Reshaping a helical minibinder against a SgcJ/EcaC family oxidoreductase

The surface this binder covers is mostly greasy. Valines on neighbouring strands form its middle, with phenylalanines from a helix and a loop beside them. A loop carrying proline and leucine lies on one side, and the end of the protein chain adds a short stretch with an acidic residue. The target is a SgcJ/EcaC family oxidoreductase from Myxococcota, and the binder is a small helical protein. No binder described here has been made or tested; the structures and the binding effects are all computed predictions.

Target sequence: MASSASQAGAEDTTTPSTDEKAIRDLVEAWAQAVRDGDMDGVLAHHTMDVVMFDVPLPLQRTGLAAYRAAWEPFLSGGPHRGFTLGELSITAGGAAAFCHALVRVGDENDFAVRLTLGLVKARGRWLIAHEHHSAPLAEG
Starting binder sequence: GKRERIKRVKKAFFKLYREYQAKRRELKRKARESGGEERERYERAIEELDEAFAAWQTFYFLVRMTGELPPKKPPSEEEMEELFERLP

Predicted complex (target, then binder):
């Protein structure tokens, strides 16, 4: 009788920790691919129908071809070894997750881009289904 | 240095951004007031305007992120001003 209630609590503490680790590894592998200028690695782990909101127009991009096109200008400038994810925070549920971070290039630049990722889990594998880049718009 | 480069690009970007917004609003108004081929002409003009300005957004964003000039350049400020004048 009392044991039924305690079983629910145990699953929560174990499952989110395993999923959080998997998502952290995925996001860090993605960041390493960006540093290396490895377009295939940047595209890896995204769903085929990924939706991206990026700072430049257009309003949104859908699918891996459009996602690739969004990253091409950045990666064509060569490796960016100082590319880092600061303050990575992951919230994982059973089949969906989100995370956010502050993206910088190098330690001398005070400009950061907000990164938000939405993830889905399909057949035991996490994939990025949504990627959002934003930055405050400010003059001066 | 990097800081001065960012300043110059930022100033140019925001000048063009304000002009882009104004021109886009005007073209949208004209499109709403038009039909048929005339409306399509304004809509194509908006697409051309958006494509040119997106190149500036990409350029500005890359300069802000990296402090470096990316190899691919947007239309010059003069070319952007000519575009704003040429479009209907």
């Amino acid at each position: 009788m009392a044991s039924s209630a305690s079983q629910a609590g145990a699953e929560d503490t174990t499952t989110p920790s395993t999923d959080e680790k998997a998502i952290r590894d995925l996001v860090e592998a993605w960041a390493q691919a960006v540093r290396d200028g490895d377009m295939d690695g940047v595209l890896a782990h995204h769903t085929m129908d990924v939706v991206m909101f990026d700072v430049p127009l257009p309003l949104q991009r859908t699918g891996l071809a459009a996602y690739r096109a969004a990253w091409e200008p950045f990666l064509s400038g060569g490796p960016h070894r100082g590319f880092t994810l600061g303050e990575l925070s992951i919230t994982a549920g059973g089949a969906a997750a989100f995370c956010h971070a502050l993206v910088r290039v190098g330690d001398e630049n005070d400009f950061a881009v907000r990164l938000t990722l939405g993830l889905v889990k399909a057949r035991g594998r996490w994939l990025i289904a949504h990627e959002h880049h934003s930055a405050p718009l400010a003059e001066g | 240095g990097k800081r001065e480069r960012i300043k110059r690009v930022k100033k140019a970007f925001f000048k063009l951004y304000r002009e882009y917004q104004a021109k886009r609003r005007e073209l949208k108004r004209k499109a709403r007031e038009s039909g048929g081929e005339e409306r399509e002409r304004y809509e194509r003009a908006i697409e051309e305007l958006d494509e040119a300005f997106a190149a500036w957004q990409t350029f500005y964003f890359l300069v802000r992120m990296t402090g470096e000039l990316p190899p691919k350049k947007p239309p010059s400020e003069e070319e952007m001003e000519e575009l704003f004048e040429r479009l209907p």

In the starting model, the binder's second helix does most of the work. Its F61 and M65 sit against the target's F111 and V113, with F61 also reaching V55 and M65 reaching V105. L62 covers P73 and F74, while Q57, D50 and A54 meet the loop at P56 and L57. The first helix handles the chain end: K10, F14, Y17 and R18 lie near the target's L137 to G140. Each candidate below changes the running best, which at first is this starting design.

The first candidate is T58M. Binder residue T58, on the second helix, rests against the target's P73. If you make T58M in this binder, binding to the target is predicted to go down, so the swap is dropped. The model cannot settle on a reliable placement for M58. Methionine is bulkier than threonine, and that may be too much side chain for this spot.

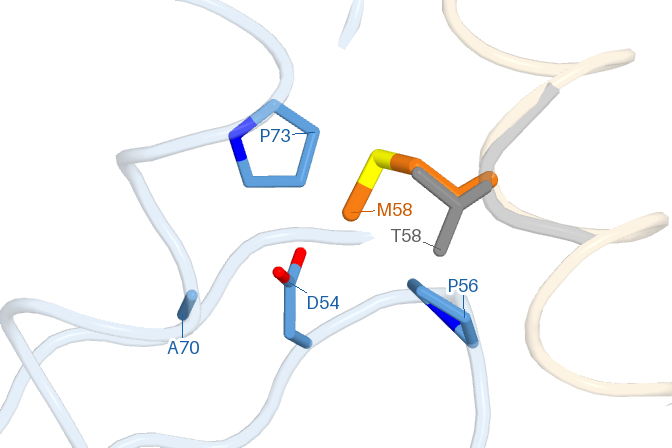
Close-up of T58M, with the old side chain in gray, the new one in orange and target residues D54, P56, A70 and P73 in blue. Each close-up shows one of several predicted models, with close polar atoms joined by dashes; some don't hold up in repeat predictions, and the text doesn't count them.

Next comes F14H, on the first helix. F14 lies against the target's L137, A138 and E139. After F14H, the binder likely binds much more loosely, and the running best keeps F14. No trustworthy contacts emerge for H14. Histidine is smaller and more polar than phenylalanine, so it probably makes a poorer partner for L137 and A138.

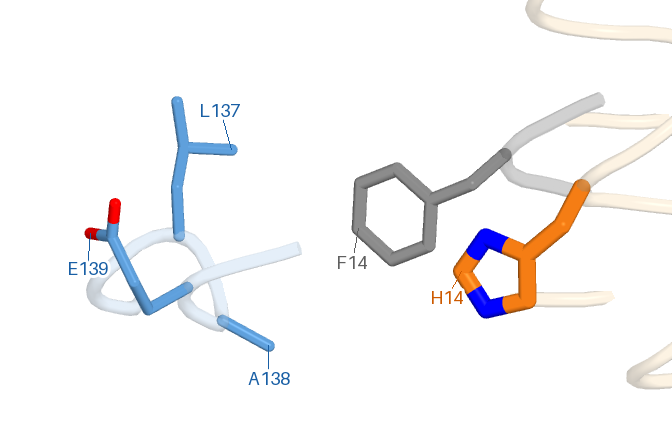
Close-up of F14H beside target residues L137, A138 and E139.

The third candidate is Y20W + L62T + M65K. Y20 only grazes the target's L57; L62 covers P73 and F74; M65 sits among V105, F111 and V113, and its backbone hydrogen-bonds to N109. For this variant, the predicted binding affinity declines sharply, and none of the swaps is kept. The model is unsure where any of the three new residues goes. A charged lysine among greasy residues is a plausible problem, but the swaps came together and the blame can't be divided.

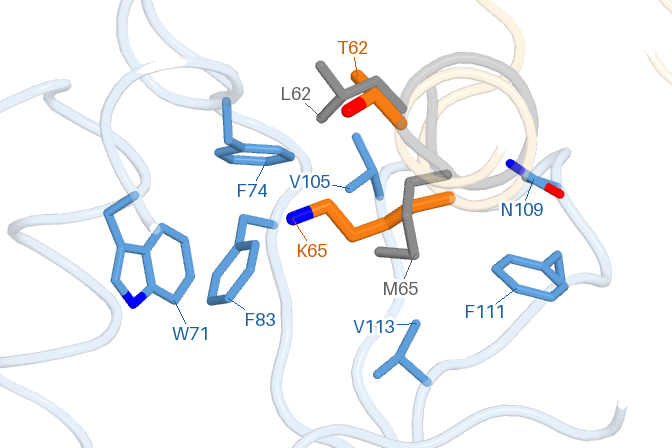
Close-up of M65K and L62T, laid onto the earlier design's pose, with target residues W71, F74, F83, V105, N109, F111 and V113.

M65V now tests that same methionine by itself, with its contacts to V105, F111 and V113 at stake. Engagement of the target by the M65V variant is predicted to wane, and M65 stays. V65 has no dependable position in the model. Valine stays greasy but is shorter than methionine, so it may fill the space less well.

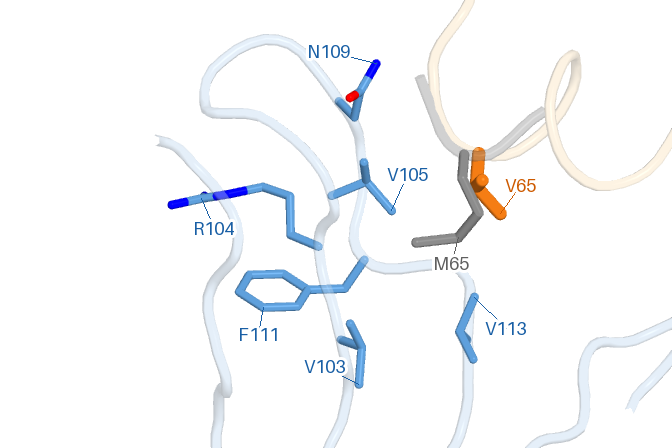
Close-up of M65V among target residues V103, R104, V105, N109, F111 and V113.

One turn back along the helix, F61 touches the target's V55, F111 and V113, and the swap is F61Y. If you make F61Y in this binder, binding to the target is expected to go down, so it is set aside. The modelled contacts of Y61 can't be trusted. Tyrosine adds a polar hydroxyl to the ring, which may be unwelcome in such greasy surroundings.

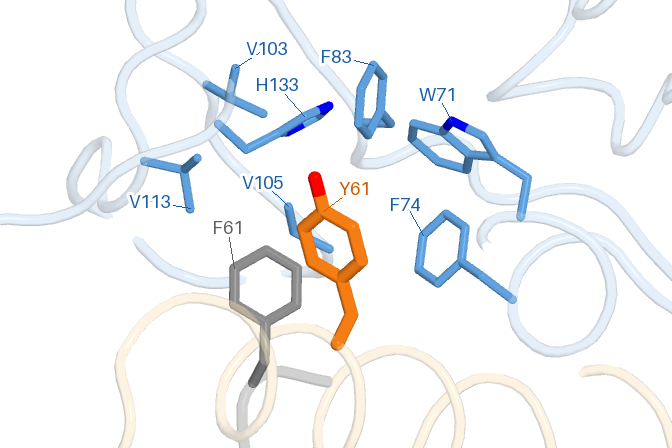
Close-up of F61Y near target residues W71, F74, F83, V103, V105, V113 and H133.

R18M removes a charge from the first helix, where R18 forms a salt bridge with the target's E139. After R18M, the binder likely binds about as before, and the running best is left alone. M18 has no lasting contact with the target. The salt bridge is lost at no visible cost, which suggests it contributes little.

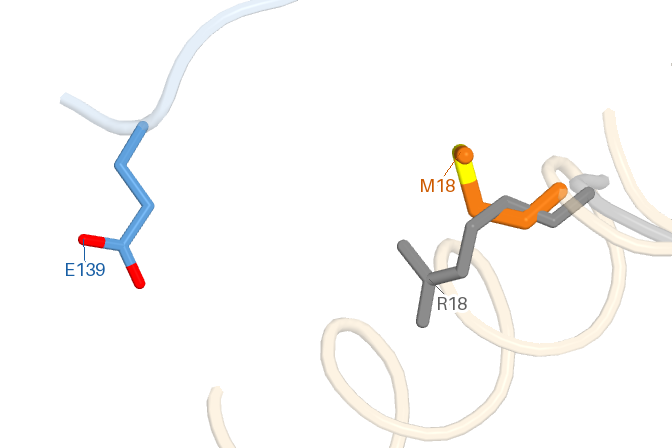
Close-up of R18M and target residue E139.

K10R keeps the charge but changes its carrier. K10 lies against the target's E139 and G140, and its side chain hydrogen-bonds to the backbone of G140. For the K10R variant, the predicted binding affinity declines, and lysine is retained. R10 can't be placed with confidence. Both residues are positively charged, so charge alone doesn't account for the drop, and the contacts offer no clear explanation.

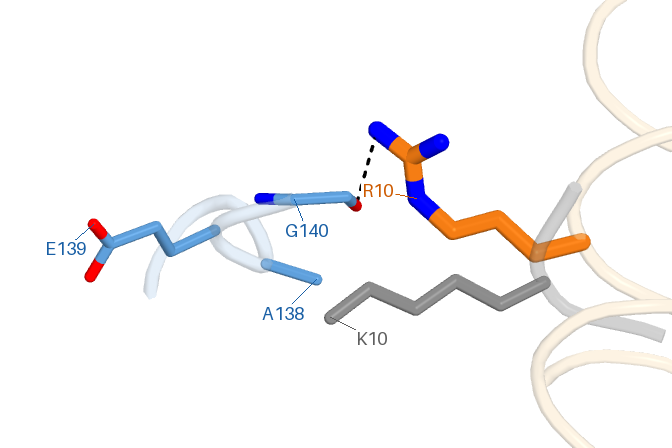
Close-up of K10R with target residues A138, E139 and G140.

F61I returns to the greasy centre, where F61 meets V55, F111 and V113. Engagement of the target by the F61I variant is predicted to intensify, and I61 enters the running best. It keeps F111 and V113 but gives up V55. Perhaps a smaller side chain that is still fully greasy suits this position better than a ring.

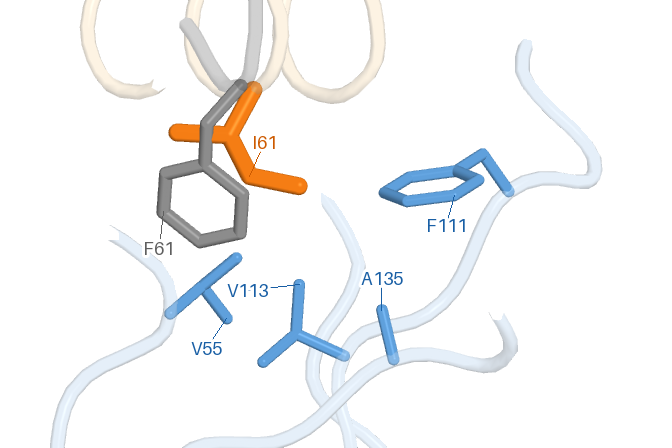
Close-up of F61I with target residues V55, F111, V113 and A135.

The neighbouring position gets L62I, with L62 resting on the target's P73 and F74. If you make L62I in this binder, binding to the target is predicted to go up, and I62 joins I61 in the running best. I62 touches the same two residues. Nearby, the binder's T66 gains F74 and V105, and P71 gains S76, so the benefit may come from a better fit around the swap.

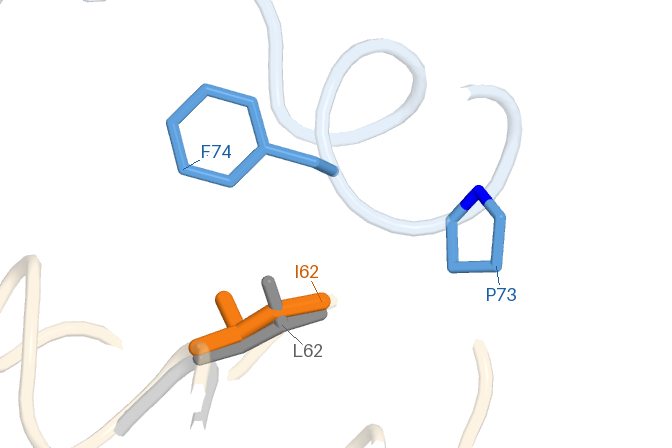
Close-up of L62I against target residues P73 and F74.

E68D lies in the loop after the second helix, where E68 has no lasting contact with the target. After E68D, the binder likely binds about as before, and E68 stays. D68 makes no lasting contact either. Both side chains are acidic and neither meets the target, so little change is to be expected.

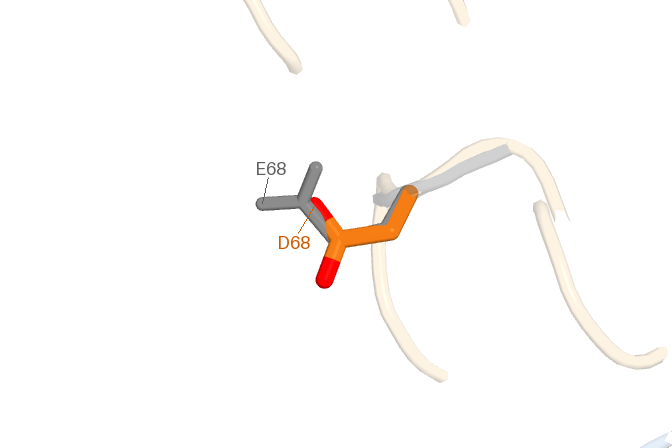
Close-up of E68D, with no target residue close enough to be drawn.

I6T + R64Y + M65L changes both helices. I6 touches the target's N109; R64 lies on F111 and its backbone hydrogen-bonds to N109; M65 now covers V103, V105, F111 and V113. For this variant, the predicted binding affinity declines sharply, and all three swaps are dropped. None of the new residues has a reliable pose, and the combination doesn't reveal which one does the harm.

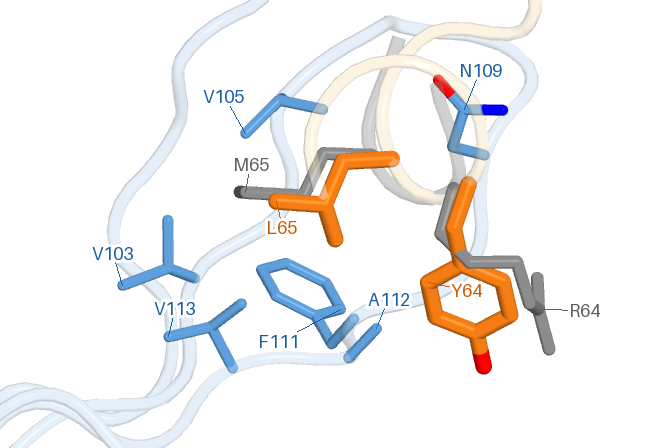
Close-up of M65L and R64Y with target residues V103, V105, N109, F111, A112 and V113.

K10E + I61F + I62R reverses a charge, restores the original phenylalanine and adds an arginine. In the running best, K10 touches the target's E139, I61 touches F111 and V113, and I62 touches P73 and F74. Engagement of the target by this variant is predicted to wane severely, and nothing is carried forward. The model gives no firm placement for the new side chains. Placing an acidic E10 near acidic E139 could hurt, as could a charge at 62, but neither is tested alone here.

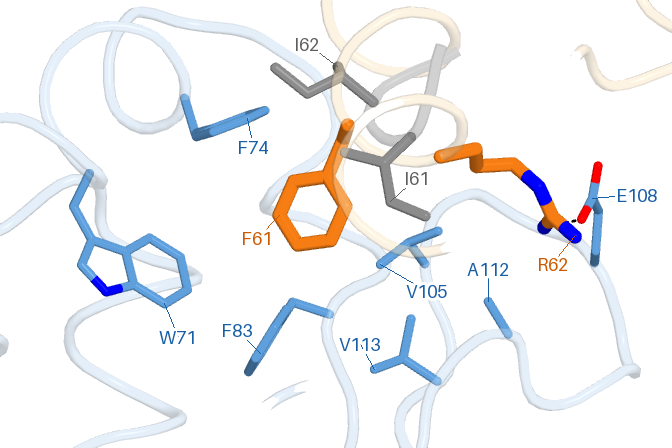
Close-up of I61F and I62R with target residues W71, F74, F83, V105, E108, A112 and V113.

M65L now stands alone, replacing the methionine that covers V103, V105, F111 and V113. If you make M65L in this binder, binding to the target is predicted to stay put, so M65 remains. L65 covers the same four residues, and its backbone hydrogen-bonds to N109. Next to it, I61 gains V55 but loses V113. Leucine, also greasy and of similar size, seems a fair substitute.

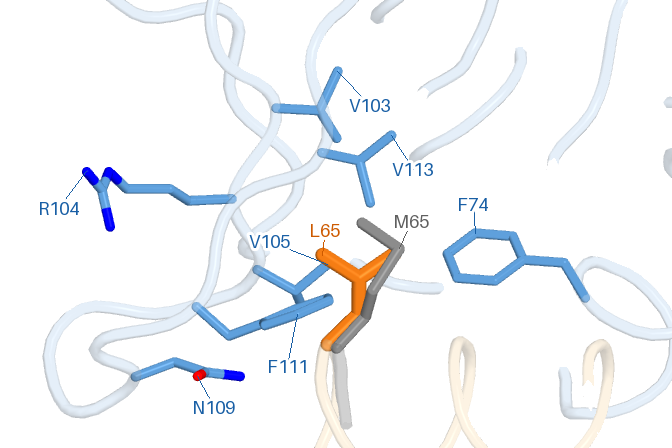
Close-up of M65L with target residues F74, V103, R104, V105, N109, F111 and V113.

The same leucine returns in K10A + T58N + M65L. K10 touches the target's E139, T58 touches P73, and M65 covers the four residues just described. After these swaps, the binder likely binds much more loosely, and the running best is unchanged. None of the three new residues settles into a believable pose. Since M65L alone is predicted to be neutral, suspicion moves to K10A, T58N or the combination.

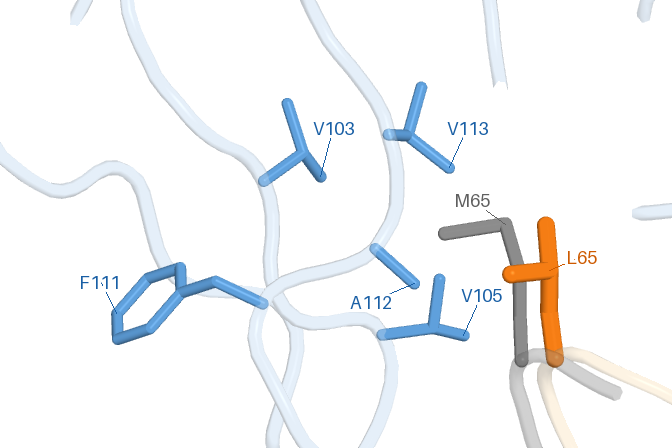
Close-up of M65L, from the candidate with K10A and T58N, near target residues V103, V105, F111, A112 and V113.

R18E + Y20W + I62Y starts from R18 in its salt bridge with the target's E139, Y20 grazing L57, and I62 on P73 and F74. For this variant, the predicted binding affinity improves, and all three swaps join I61 in the running best. E18 makes no lasting contact, W20 rests on L57, and Y62 reaches F74, G77 and H80. I61 trades V113 for V55. The larger aromatic side chains may explain the gain, though the three swaps aren't separated.

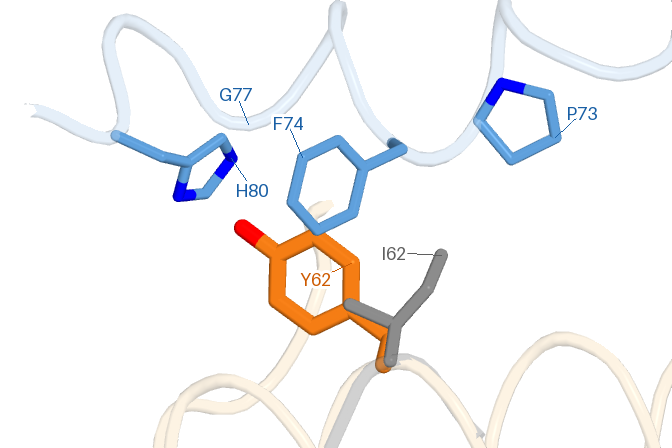
Close-up of I62Y with target residues P73, F74, G77 and H80.

Q57M changes a residue that touches the target's P56 and whose side chain hydrogen-bonds to the backbone of L57. Engagement of the target by the Q57M variant is predicted to wane severely, so Q57 stays. M57 can't be positioned with any certainty. Methionine can't replace glutamine's side-chain hydrogen bond, which is a likely reason for the loss.

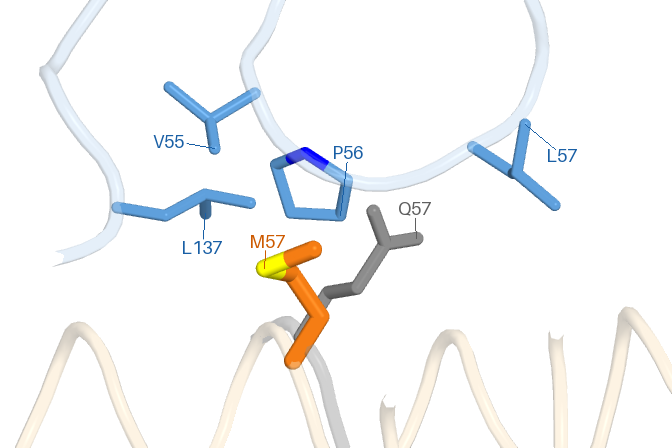
Close-up of Q57M with target residues V55, P56, L57 and L137.

K10R + I61L + M65I gathers three conservative-looking swaps. K10 now only brushes the target's E139 and G140, I61 touches V55 and F111, and M65 covers V103, R104, V105, F111 and V113, with a backbone hydrogen bond to N109. If you make these swaps in this binder, binding to the target is predicted to go down sharply, and all are rejected. R10 shifts to A138, L61 keeps only V55, and I65 keeps only V105 and V113. R64 also leaves N109 and F111, its side chain bonding to the backbone of P136 instead. Contact with the greasy centre shrinks, but no single swap can be held responsible.

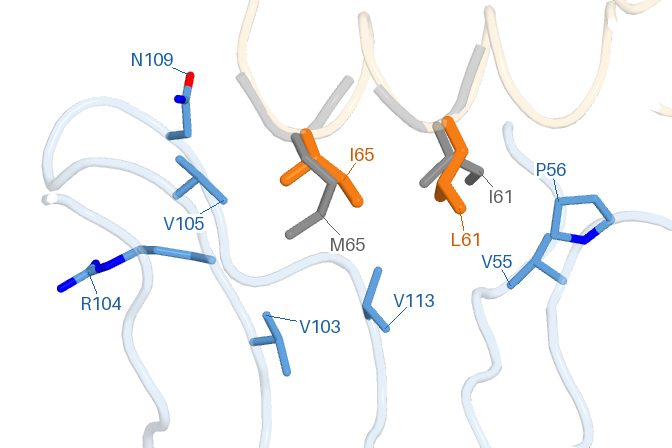
Close-up of M65I and I61L with target residues V55, P56, V103, R104, V105, N109 and V113.

Y62H tests the tyrosine that touches the target's F74, G77 and H80. After Y62H, the binder likely binds much more loosely, and Y62 is kept. H62 holds on to F74 alone, and P71 loses S76. Histidine is aromatic too, but smaller and more polar, so it probably covers less of this surface.

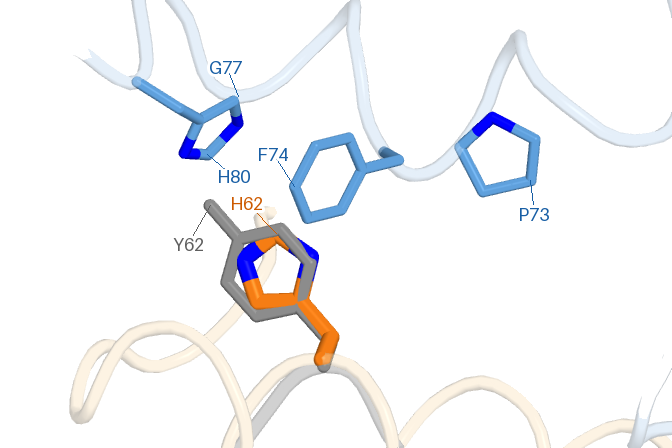
Close-up of Y62H with target residues P73, F74, G77 and H80.

The best design overall therefore carries R18E, Y20W, F61I and L62Y relative to the start, and it is predicted to bind far more tightly than the starting binder.

Final binder sequence: GKRERIKRVKKAFFKLYEEWQAKRRELKRKARESGGEERERYERAIEELDEAFAAWQTFYIYVRMTGELPPKKPPSEEEMEELFERLP

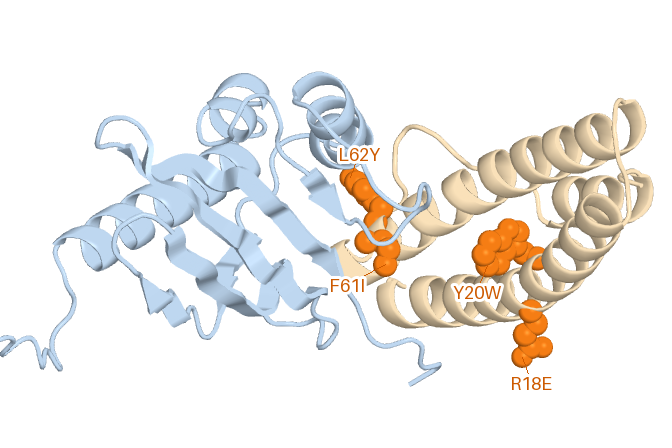
The whole final complex, with the target in pale blue, the binder in pale orange and the side chains that differ from the start as orange spheres.

What does this target want from a binder? The predictions favor a greasy second helix over the valines and F111. At 61, isoleucine is preferred to phenylalanine, and tyrosine does worse than phenylalanine; leucine appears only in a failed combination. At 65, methionine and leucine look interchangeable, while valine falls short. Lysine and isoleucine there appear only in failed combinations, so the case against them is weaker.

Position 62 faces F74, G77 and H80. Isoleucine improves on leucine there, and tyrosine arrives with a further gain shared with two other swaps. Replacing that tyrosine with histidine is predicted to be costly. Threonine and arginine at 62 are doubtful, but neither is tested alone.

Along the proline and leucine loop, the predictions favor keeping Q57 for its hydrogen bond to L57, and a small T58 beside P73 rather than methionine. Tryptophan at 20 adds contact with L57, though its own effect isn't isolated.

Near the chain end, F14 is better left aromatic and greasy than changed to histidine, although this was tested only in the starting design and F14 is not among the final model's main contacts. K10 is best left as lysine: arginine alone weakens the prediction, for reasons the contacts don't show. The salt bridge from position 18 to E139 appears dispensable, and position 68 tolerates a swap between acidic residues. Above all, avoid giving up greasy contact at the centre or the hydrogen bond at Q57.